The target is a DUF1493 family protein from Pseudomonas.

Target sequence: MKLAADLPDNPTLRELVQLLHEEIGLPEHKTVSLKTSINLDLGCNGSDALHLMEVLEEHFGLDLADYDAYRYFQPAGNDPHFKRDAKGRGNKVPLTIGMLYAAINSGQWDTHTLEG

Starting binder sequence: SEERVAELEKHIGRFLRSKRLFLKLLRKDLAAGGGAGREQALARIARFERRSARQLAEIRAAIERVERALQ

Modelled complex:
Amino acid sequence: MKLAADLPDNPTLRELVQLLHEEIGLPEHKTVSLKTSINLDLGCNGSDALHLMEVLEEHFGLDLADYDAYRYFQPAGNDPHFKRDAKGRGNKVPLTIGMLYAAINSGQWDTHTLEG
Amino acid sequence: SEERVAELEKHIGRFLRSKRLFLKLLRKDLAAGGGAGREQALARIARFERRSARQLAEIRAAIERVERALQ
């Protein structure tokens, strides 16, 4: 696995990258960066996404009260008729490694702030 | 059926990692001590109980898919 130079070199980011690798797998031959989206670029979805976010919540003590999984991931349990965000063009906002890192540093998920 | 077994192994692995993380963090809560450490530990136990129930249901479902594939 190759990490882009823009990734900060600190214990928090190393832990995040390790957890991402363990839970969803990171590409062996591609560089990942803070702009890499775990849902769109890496294909994390369904129960994989649920488990990842639970691990992040526990490991880093994240407050996920503002987190809406349907904004980023397909629902677990294969319900294709259910849409939480009726934006009309696509169903999912990119969830980037940078967003995860920022949420971890702040201790909470704040959708407006993370999405910019 | 190898695909179904691999799927089951994935769910079991997640459960085992979840348990390992829970124990590690529970030990940290208890080592911190005092009332705050106790409250954090109790909250962590409650979250673990709910997550474990869901993960065990996923494992049971994966076992059933293996069983059907063997018929």
């Amino acid at each position: 696995m190759k990490l882009a130079a823009d990734l900060p070199d600190n214990p928090t980011l190393r832990e995040l990258v390790q957890l991402l690798h363990e839970e969803i797998g990171l590409p062996e031959h591609k560089t990942v960066s803070l702009k890499t989206s775990i849902n769109l670029d890496l294909g994390c979805n369904g129960s994989d996404a649920l488990h990842l976010m639970e691990v992040l919540e526990e490991h880093f003590g994240l407050d996920l009260a503002d987190y809406d999984a349907y904004r980023y991931f397909q629902p677990a349990g294969n319900d294709p008729h259910f849409k939480r965000d009726a934006k009309g063009r696509g169903n999912k906002v990119p969830l980037t490694i940078g967003m995860l890192y920022a949420a971890i540093n702040s201790g909470q998920w704040d959708t407006h702030t993370l999405e910019g | 059926s190898e695909e179904r077994v691999a799927e089951l192994e994935k769910h079991i692995g997640r459960f085992l990692r979840s348990k390992r993380l829970f124990l590690k963090l529970l030990r940290k809560d208890l080592a911190a001590g005092g009332g705050a450490g106790r409250e954090q530990a109790l909250a962590r136990i409650a979250r673990f109980e709910r997550r474990s129930a869901r993960q065990l249901a996923e494992i049971r479902a994966a076992i059933e898919r293996v069983e059907r594939a063997l018929q």

All structures and outcomes described here are predictions from models, and none has been checked by experiment.

## Candidate 1: Arg44Met

Arg44, on the binder's second helix, forms a salt bridge with target Glu58. Against the parent sequence, here the starting design, the Arg44Met variant loses on predicted affinity and is set aside. No reliable bound structure emerges. Methionine is long and flexible but uncharged, so the missing ion pair is the likely cause.

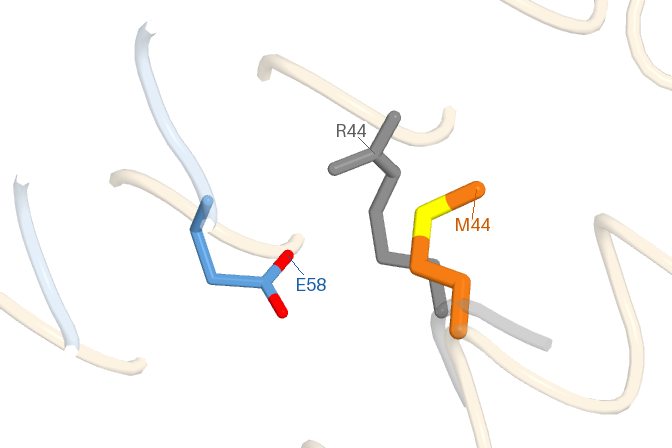
Arg44Met overlaid on the parent's pose near target Glu58, with the old side chain in gray, the new one in orange and target residues in blue. Here and below, any dashes link polar atoms that lie close in one sampled model; only those that persist from model to model count as bonds in the text.

## Candidate 2: Lys10Glu, Arg51Lys and Glu58Ser

Binder Lys10, on the first helix, pairs with target Asp48. On the second helix, Arg51 rests against target Glu54 and hydrogen-bonds to its backbone, while the binder's own Glu58 hydrogen-bonds to target His51. According to the prediction, the three mutations make the binder worse at holding the target. Its placement becomes uncertain. A glutamate facing Asp48 could be repelled, but the individual effects cannot be separated.

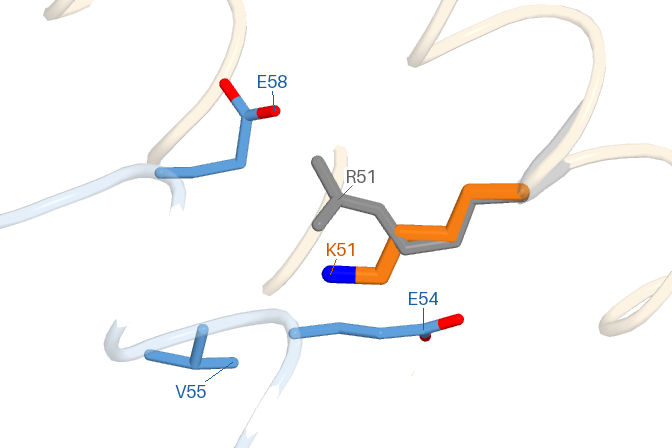
Arg51Lys overlaid on the parent's pose, with target Glu54, Val55 and Glu58.

## Candidate 3: Lys10Tyr

Here binder Lys10, the salt-bridge partner of target Asp48, changes alone. The Lys10Tyr variant loses predicted affinity, and the model cannot settle on a complex. Tyrosine, like the glutamate tried before, offers the aspartate no positive charge, which suggests that this position needs one.

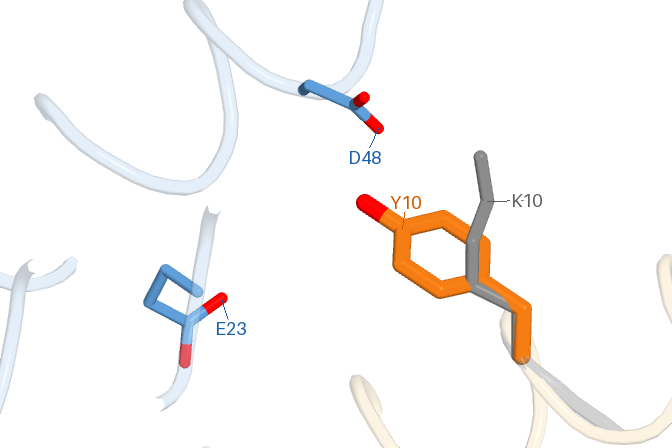
Lys10Tyr overlaid on the parent's pose, with target Glu23 and Asp48.

## Candidate 4: Glu58Asp

Binder Glu58 hydrogen-bonds to target His51. What is modeled in this case is Glu58Asp, and it appears to impair binding. No dependable pose results. Aspartate keeps the charge but is one carbon shorter and less favorable in a helix, so either reach or helix stability may suffer.

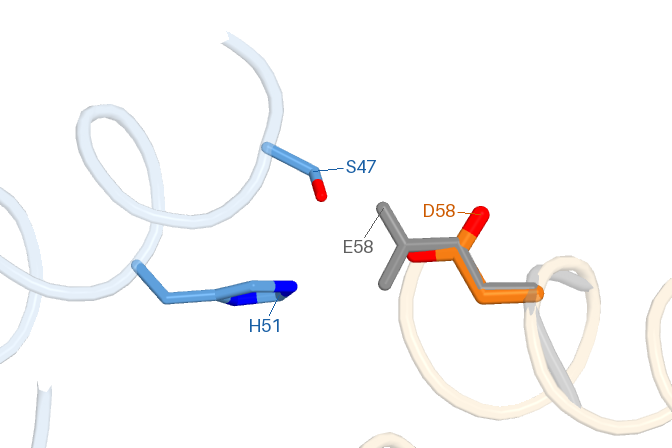
Binder Glu58Asp overlaid on the parent's pose, with target Ser47 and His51.

## Candidate 5: Leu25Phe

Leu25, on the binder's first helix, lies against target Glu58. In the Leu25Phe variant, predicted recognition of the target is poorer than in the parent sequence. The binding arrangement is left unresolved. Both side chains are hydrophobic, so the larger, rigid ring may simply fit less well.

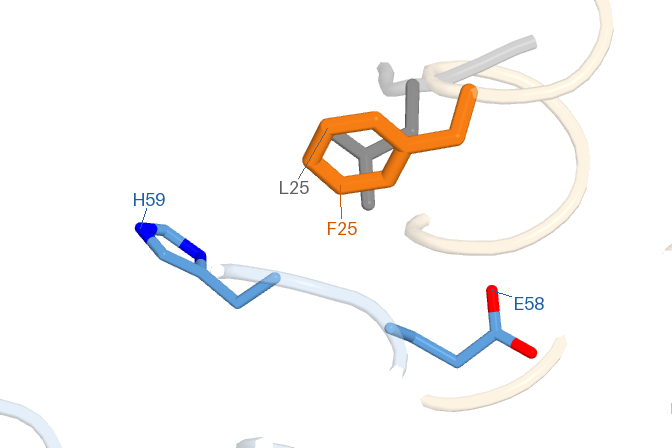
Leu25Phe, with target Glu58 and His59.

## Candidate 6: Arg54Glu

Binder Arg54, on the second helix, touches target Leu50 and forms a salt bridge with target Glu54. Against the parent sequence, the Arg54Glu variant loses on computed affinity. Although the new contacts cannot be established, reversing the charge probably turns an attraction into a repulsion between carboxylates.

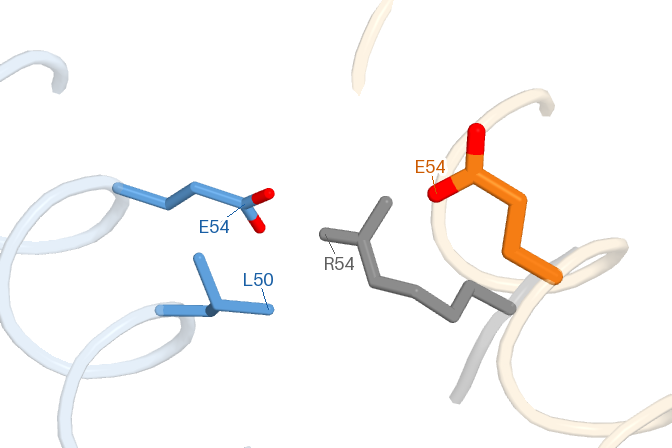
Binder Arg54Glu, with target Leu50 and Glu54.

## Candidate 7: Gln55His

Gln55, on the binder's second helix, only grazes target His51. According to the prediction, Gln55His makes the binder better at holding the target, and this variant becomes the parent sequence. The new ring packs against target His51. Nearby, binder Arg51 gives up its backbone hydrogen bond to target Glu54 and gains salt bridges with target Glu57 and Glu58. Either the closer packing or the added ion pairs could account for the gain.

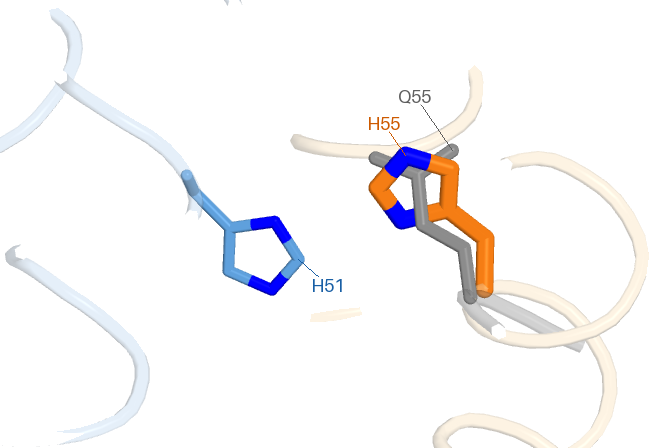
Gln55His, with target His51.

## Candidate 8: Arg47Asn

Binder Arg47, on the second helix, both packs against target Glu58 and pairs with its charge. The Arg47Asn variant loses a great deal of predicted affinity and yields no trustworthy complex. Asparagine is short, neutral and poorly suited to helices, so it probably replaces neither the reach nor the charge of arginine.

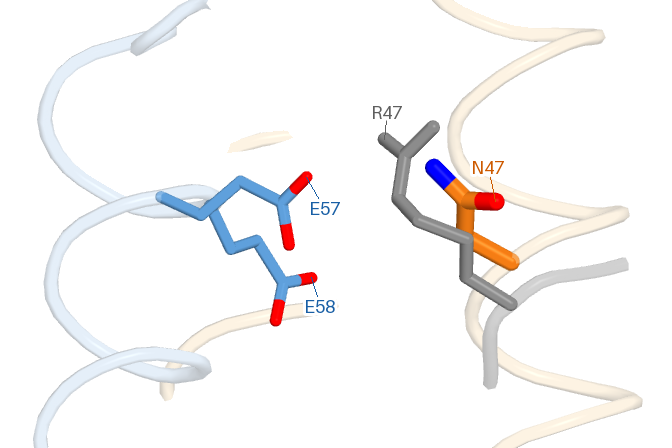
Arg47Asn, with target Glu57 and Glu58.

## Candidate 9: Arg14Trp

Arg14, on the binder's first helix, lies against target Asp48 and His51 and forms a salt bridge with the aspartate. The mutation modeled is Arg14Trp, and it appears to impair binding. Tryptophan retains contact with both residues and adds target Ser47, but cannot form the ion pair. Elsewhere, binder Leu21 and Arg44 gain packing against target Val55 and Glu58 respectively, while binder Arg47 loses its packing against target Glu58 and binder Arg51 its salt bridge with target Glu54. Extra surface contact seems a poor exchange for charge pairing.

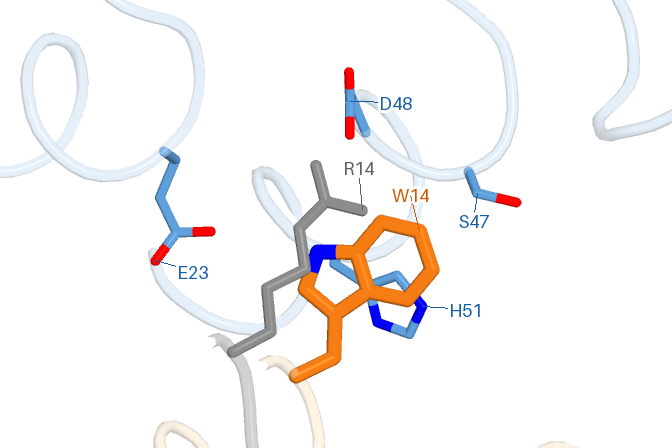
Arg14Trp, with target Glu23, Ser47, Asp48 and His51.

## Candidate 10: Lys10Met, Arg17Gln and Glu58Lys

On the binder's first helix, Lys10 and Arg17 form salt bridges with target Asp48 and Glu23 respectively, while on the second, Glu58 hydrogen-bonds to target His51. With all three mutated, predicted recognition of the target is far poorer than in the parent sequence. The model finds no convincing pose. Removing two salt bridges is a plausible cause, though no single mutation can be blamed.

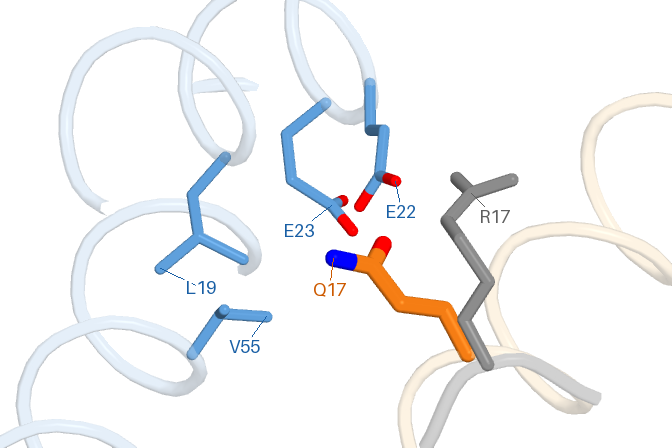
Arg17Gln overlaid on the parent's pose, with target Leu19, Glu22, Glu23 and Val55.

## Candidate 11: Leu25Glu

This mutation returns to binder Leu25, which sits against target Glu58. Compared with the parent sequence, the Leu25Glu variant loses on predicted affinity, and its pose is uncertain. A carboxylate beside the target's glutamate is probably unfavorable. Taken with the phenylalanine result, this suggests a preference for a nonpolar side chain of moderate size.

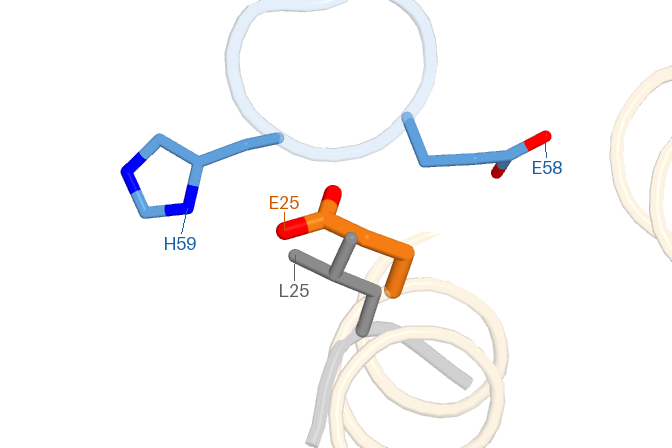
Leu25Glu, with target Glu58 and His59.

## Candidate 12: Arg14Tyr, Arg47Gln and Glu58Arg

Binder Arg14 pairs with target Asp48 and touches target His51, binder Arg47 pairs with target Glu58, and binder Glu58 hydrogen-bonds to target His51. According to the prediction, these mutations together make the binder much worse at holding the target. No reliable structure shows the new contacts. The result agrees with the earlier losses on replacing either arginine, and the arginine added at binder position 58 does not rescue the design.

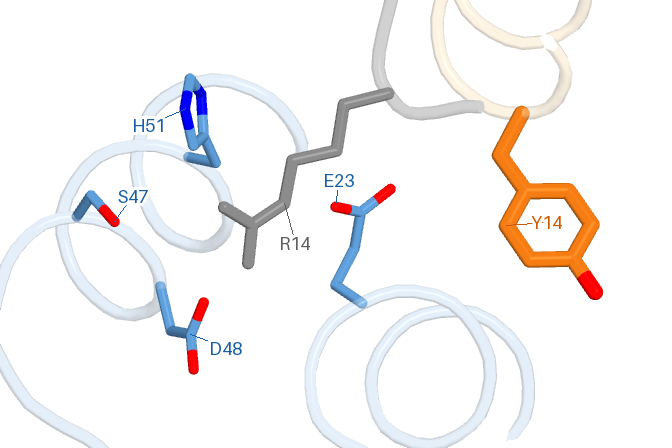
Arg14Tyr overlaid on the parent's pose, with target Glu23, Ser47, Asp48 and His51.

## Candidate 13: Leu21Tyr, Arg47Leu and Arg51Leu

Leu21, on the binder's first helix, rests against target His59. Binder Arg47 pairs with target Glu58, and binder Arg51 with target Glu54, Glu57 and Glu58. The triple variant loses much of its predicted affinity and cannot be placed with confidence. Two leucines in place of arginines would leave this acidic cluster short of partners, a change that may mask any effect of the tyrosine.

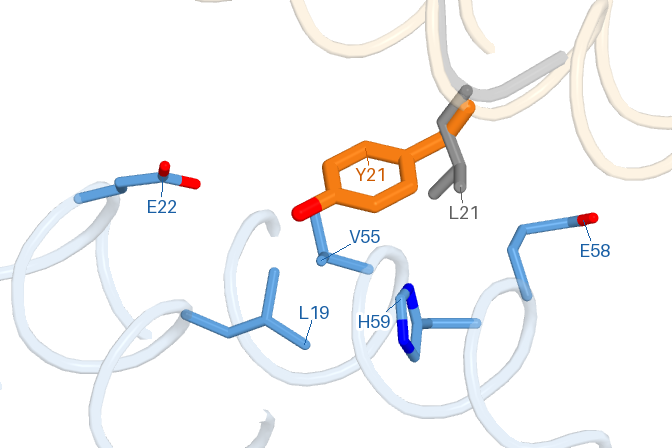
Leu21Tyr overlaid on the parent's pose, with target Leu19, Glu22, Val55, Glu58 and His59.

## Candidate 14: Ala32Arg

Ala32, on the binder's first helix, makes no consistent contact with the target. When Ala32Arg is modeled, it appears to impair binding, and the pose becomes unreliable. The contacts do not explain this, but the result cautions against assuming that any added positive charge helps against an acidic surface.

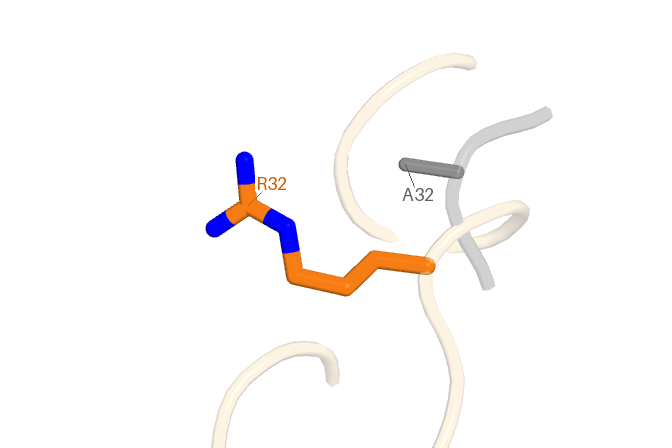
Ala32Arg, with no target residue close enough to be drawn.

## Candidate 15: Leu21Arg

Binder Leu21 packs against target His59. In the Leu21Arg variant, predicted recognition of the target is greatly improved, and it becomes the parent sequence. The arginine keeps the His59 contact and extends across target Val55 and Glu58, although binder Arg47 stops packing against that glutamate. The longer side chain probably helps by covering more surface while bringing positive charge into an acidic neighborhood, even though it shows no salt bridge in this model.

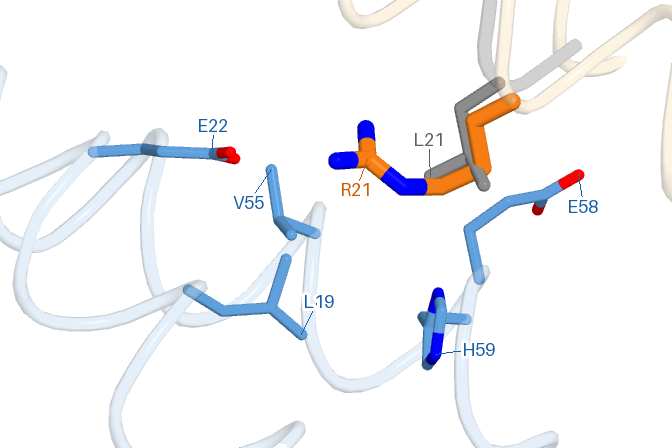
Leu21Arg, with target Leu19, Glu22, Val55, Glu58 and His59.

## Candidate 16: Arg4Ala, Arg20Asp and Arg27Ala

These three arginines lie on the binder's first helix, and none touches the target steadily. Against the parent sequence, the triple variant wins on predicted affinity and is carried forward. The new residues also stay clear of the target. However, binder Arg21 gains a salt bridge with target Glu23 as binder Arg14 loses one, and binder Glu58 no longer hydrogen-bonds to target His51. The benefit is presumably indirect, perhaps from less repulsion within an arginine-rich helix, and cannot be assigned to one mutation.

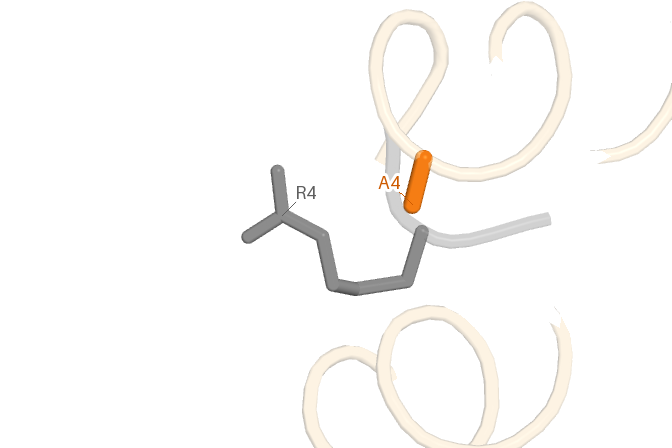
Arg4Ala, with no target residue close enough to be drawn.

## Candidate 17: His55Gln

In the current parent sequence, binder His55 only brushes target His51. According to the prediction, restoring glutamine with His55Gln makes the binder about as good at holding the target as before, so histidine stays. Glutamine makes an equally marginal contact. The earlier advantage of histidine therefore seems to depend on the surrounding sequence.

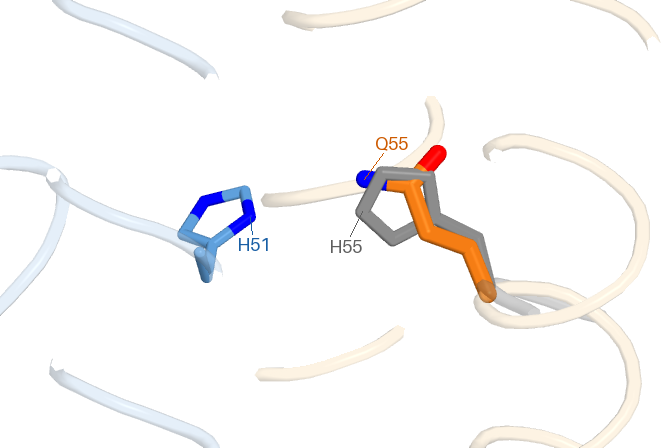
His55Gln, with target His51.

## Candidate 18: Arg14Met

Binder Arg14 now hydrogen-bonds to the backbone of target Glu23, pairs with target Asp48 and lies against target His51. The Arg14Met variant suffers a large loss of predicted affinity and is not retained. Methionine preserves only the His51 contact. As with tryptophan, packing survives while the salt bridge disappears, which points to arginine's charged, hydrogen-bonding tip as the important feature.

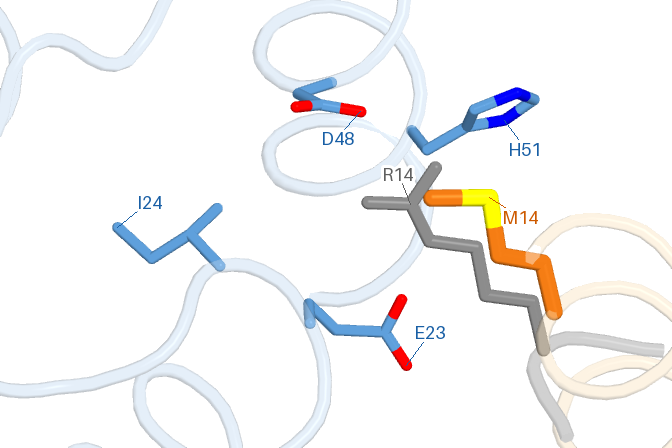
Arg14Met, with target Glu23, Ile24, Asp48 and His51.

## The resulting design and the target's preferences

The best design overall is candidate 16, which carries Arg4Ala, Arg20Asp, Leu21Arg, Arg27Ala and Gln55His. It is predicted to bind far better than the starting design, and its interface is modeled with confidence.

Final binder sequence: SEEAVAELEKHIGRFLRSKDRFLKLLAKDLAAGGGAGREQALARIARFERRSARHLAEIRAAIERVERALQ

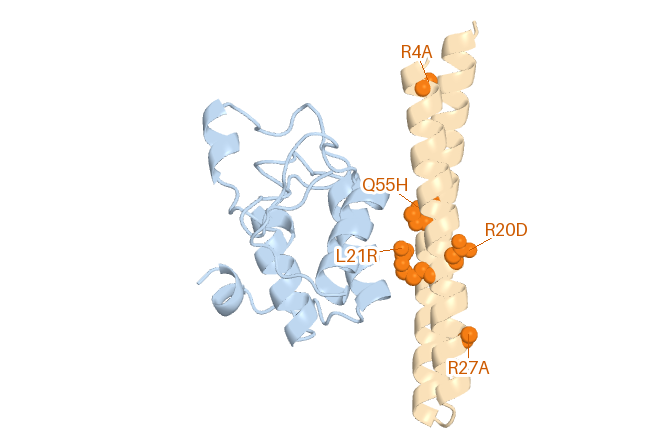
The whole final complex, with the target in pale blue, the binder in pale orange and the side chains that differ from the start as orange spheres.

The predictions favor long, positively charged side chains aimed at the target's acidic helical surface. On the binder's first helix, Lys10 and Arg14 pair with target Asp48, and Arg17 and Arg21 with target Glu23, while Arg21 also covers target Glu58 and His59. On the second helix, Arg44, Arg47 and Arg51 converge on target Glu58, Arg51 also reaches target Glu54 and Glu57, and Arg54 pairs with target Glu54. Single mutations support these preferences at binder positions 10, 14, 21, 44, 47 and 54, whereas Arg17 and Arg51 are changed only in combinations.

Elsewhere on the binder, the models prefer leucine to phenylalanine or glutamate at position 25, and accept either histidine or glutamine at position 55 in the final sequence. Glutamate fares better than aspartate at binder position 58, although its hydrogen bond is absent from the final model. The predictions disfavor replacing the salt-bridging residues with neutral, aromatic or acidic ones, even where packing is preserved. They also suggest avoiding surplus arginine away from the interface, since positive charge appears useful chiefly where it can reach the target's carboxylates.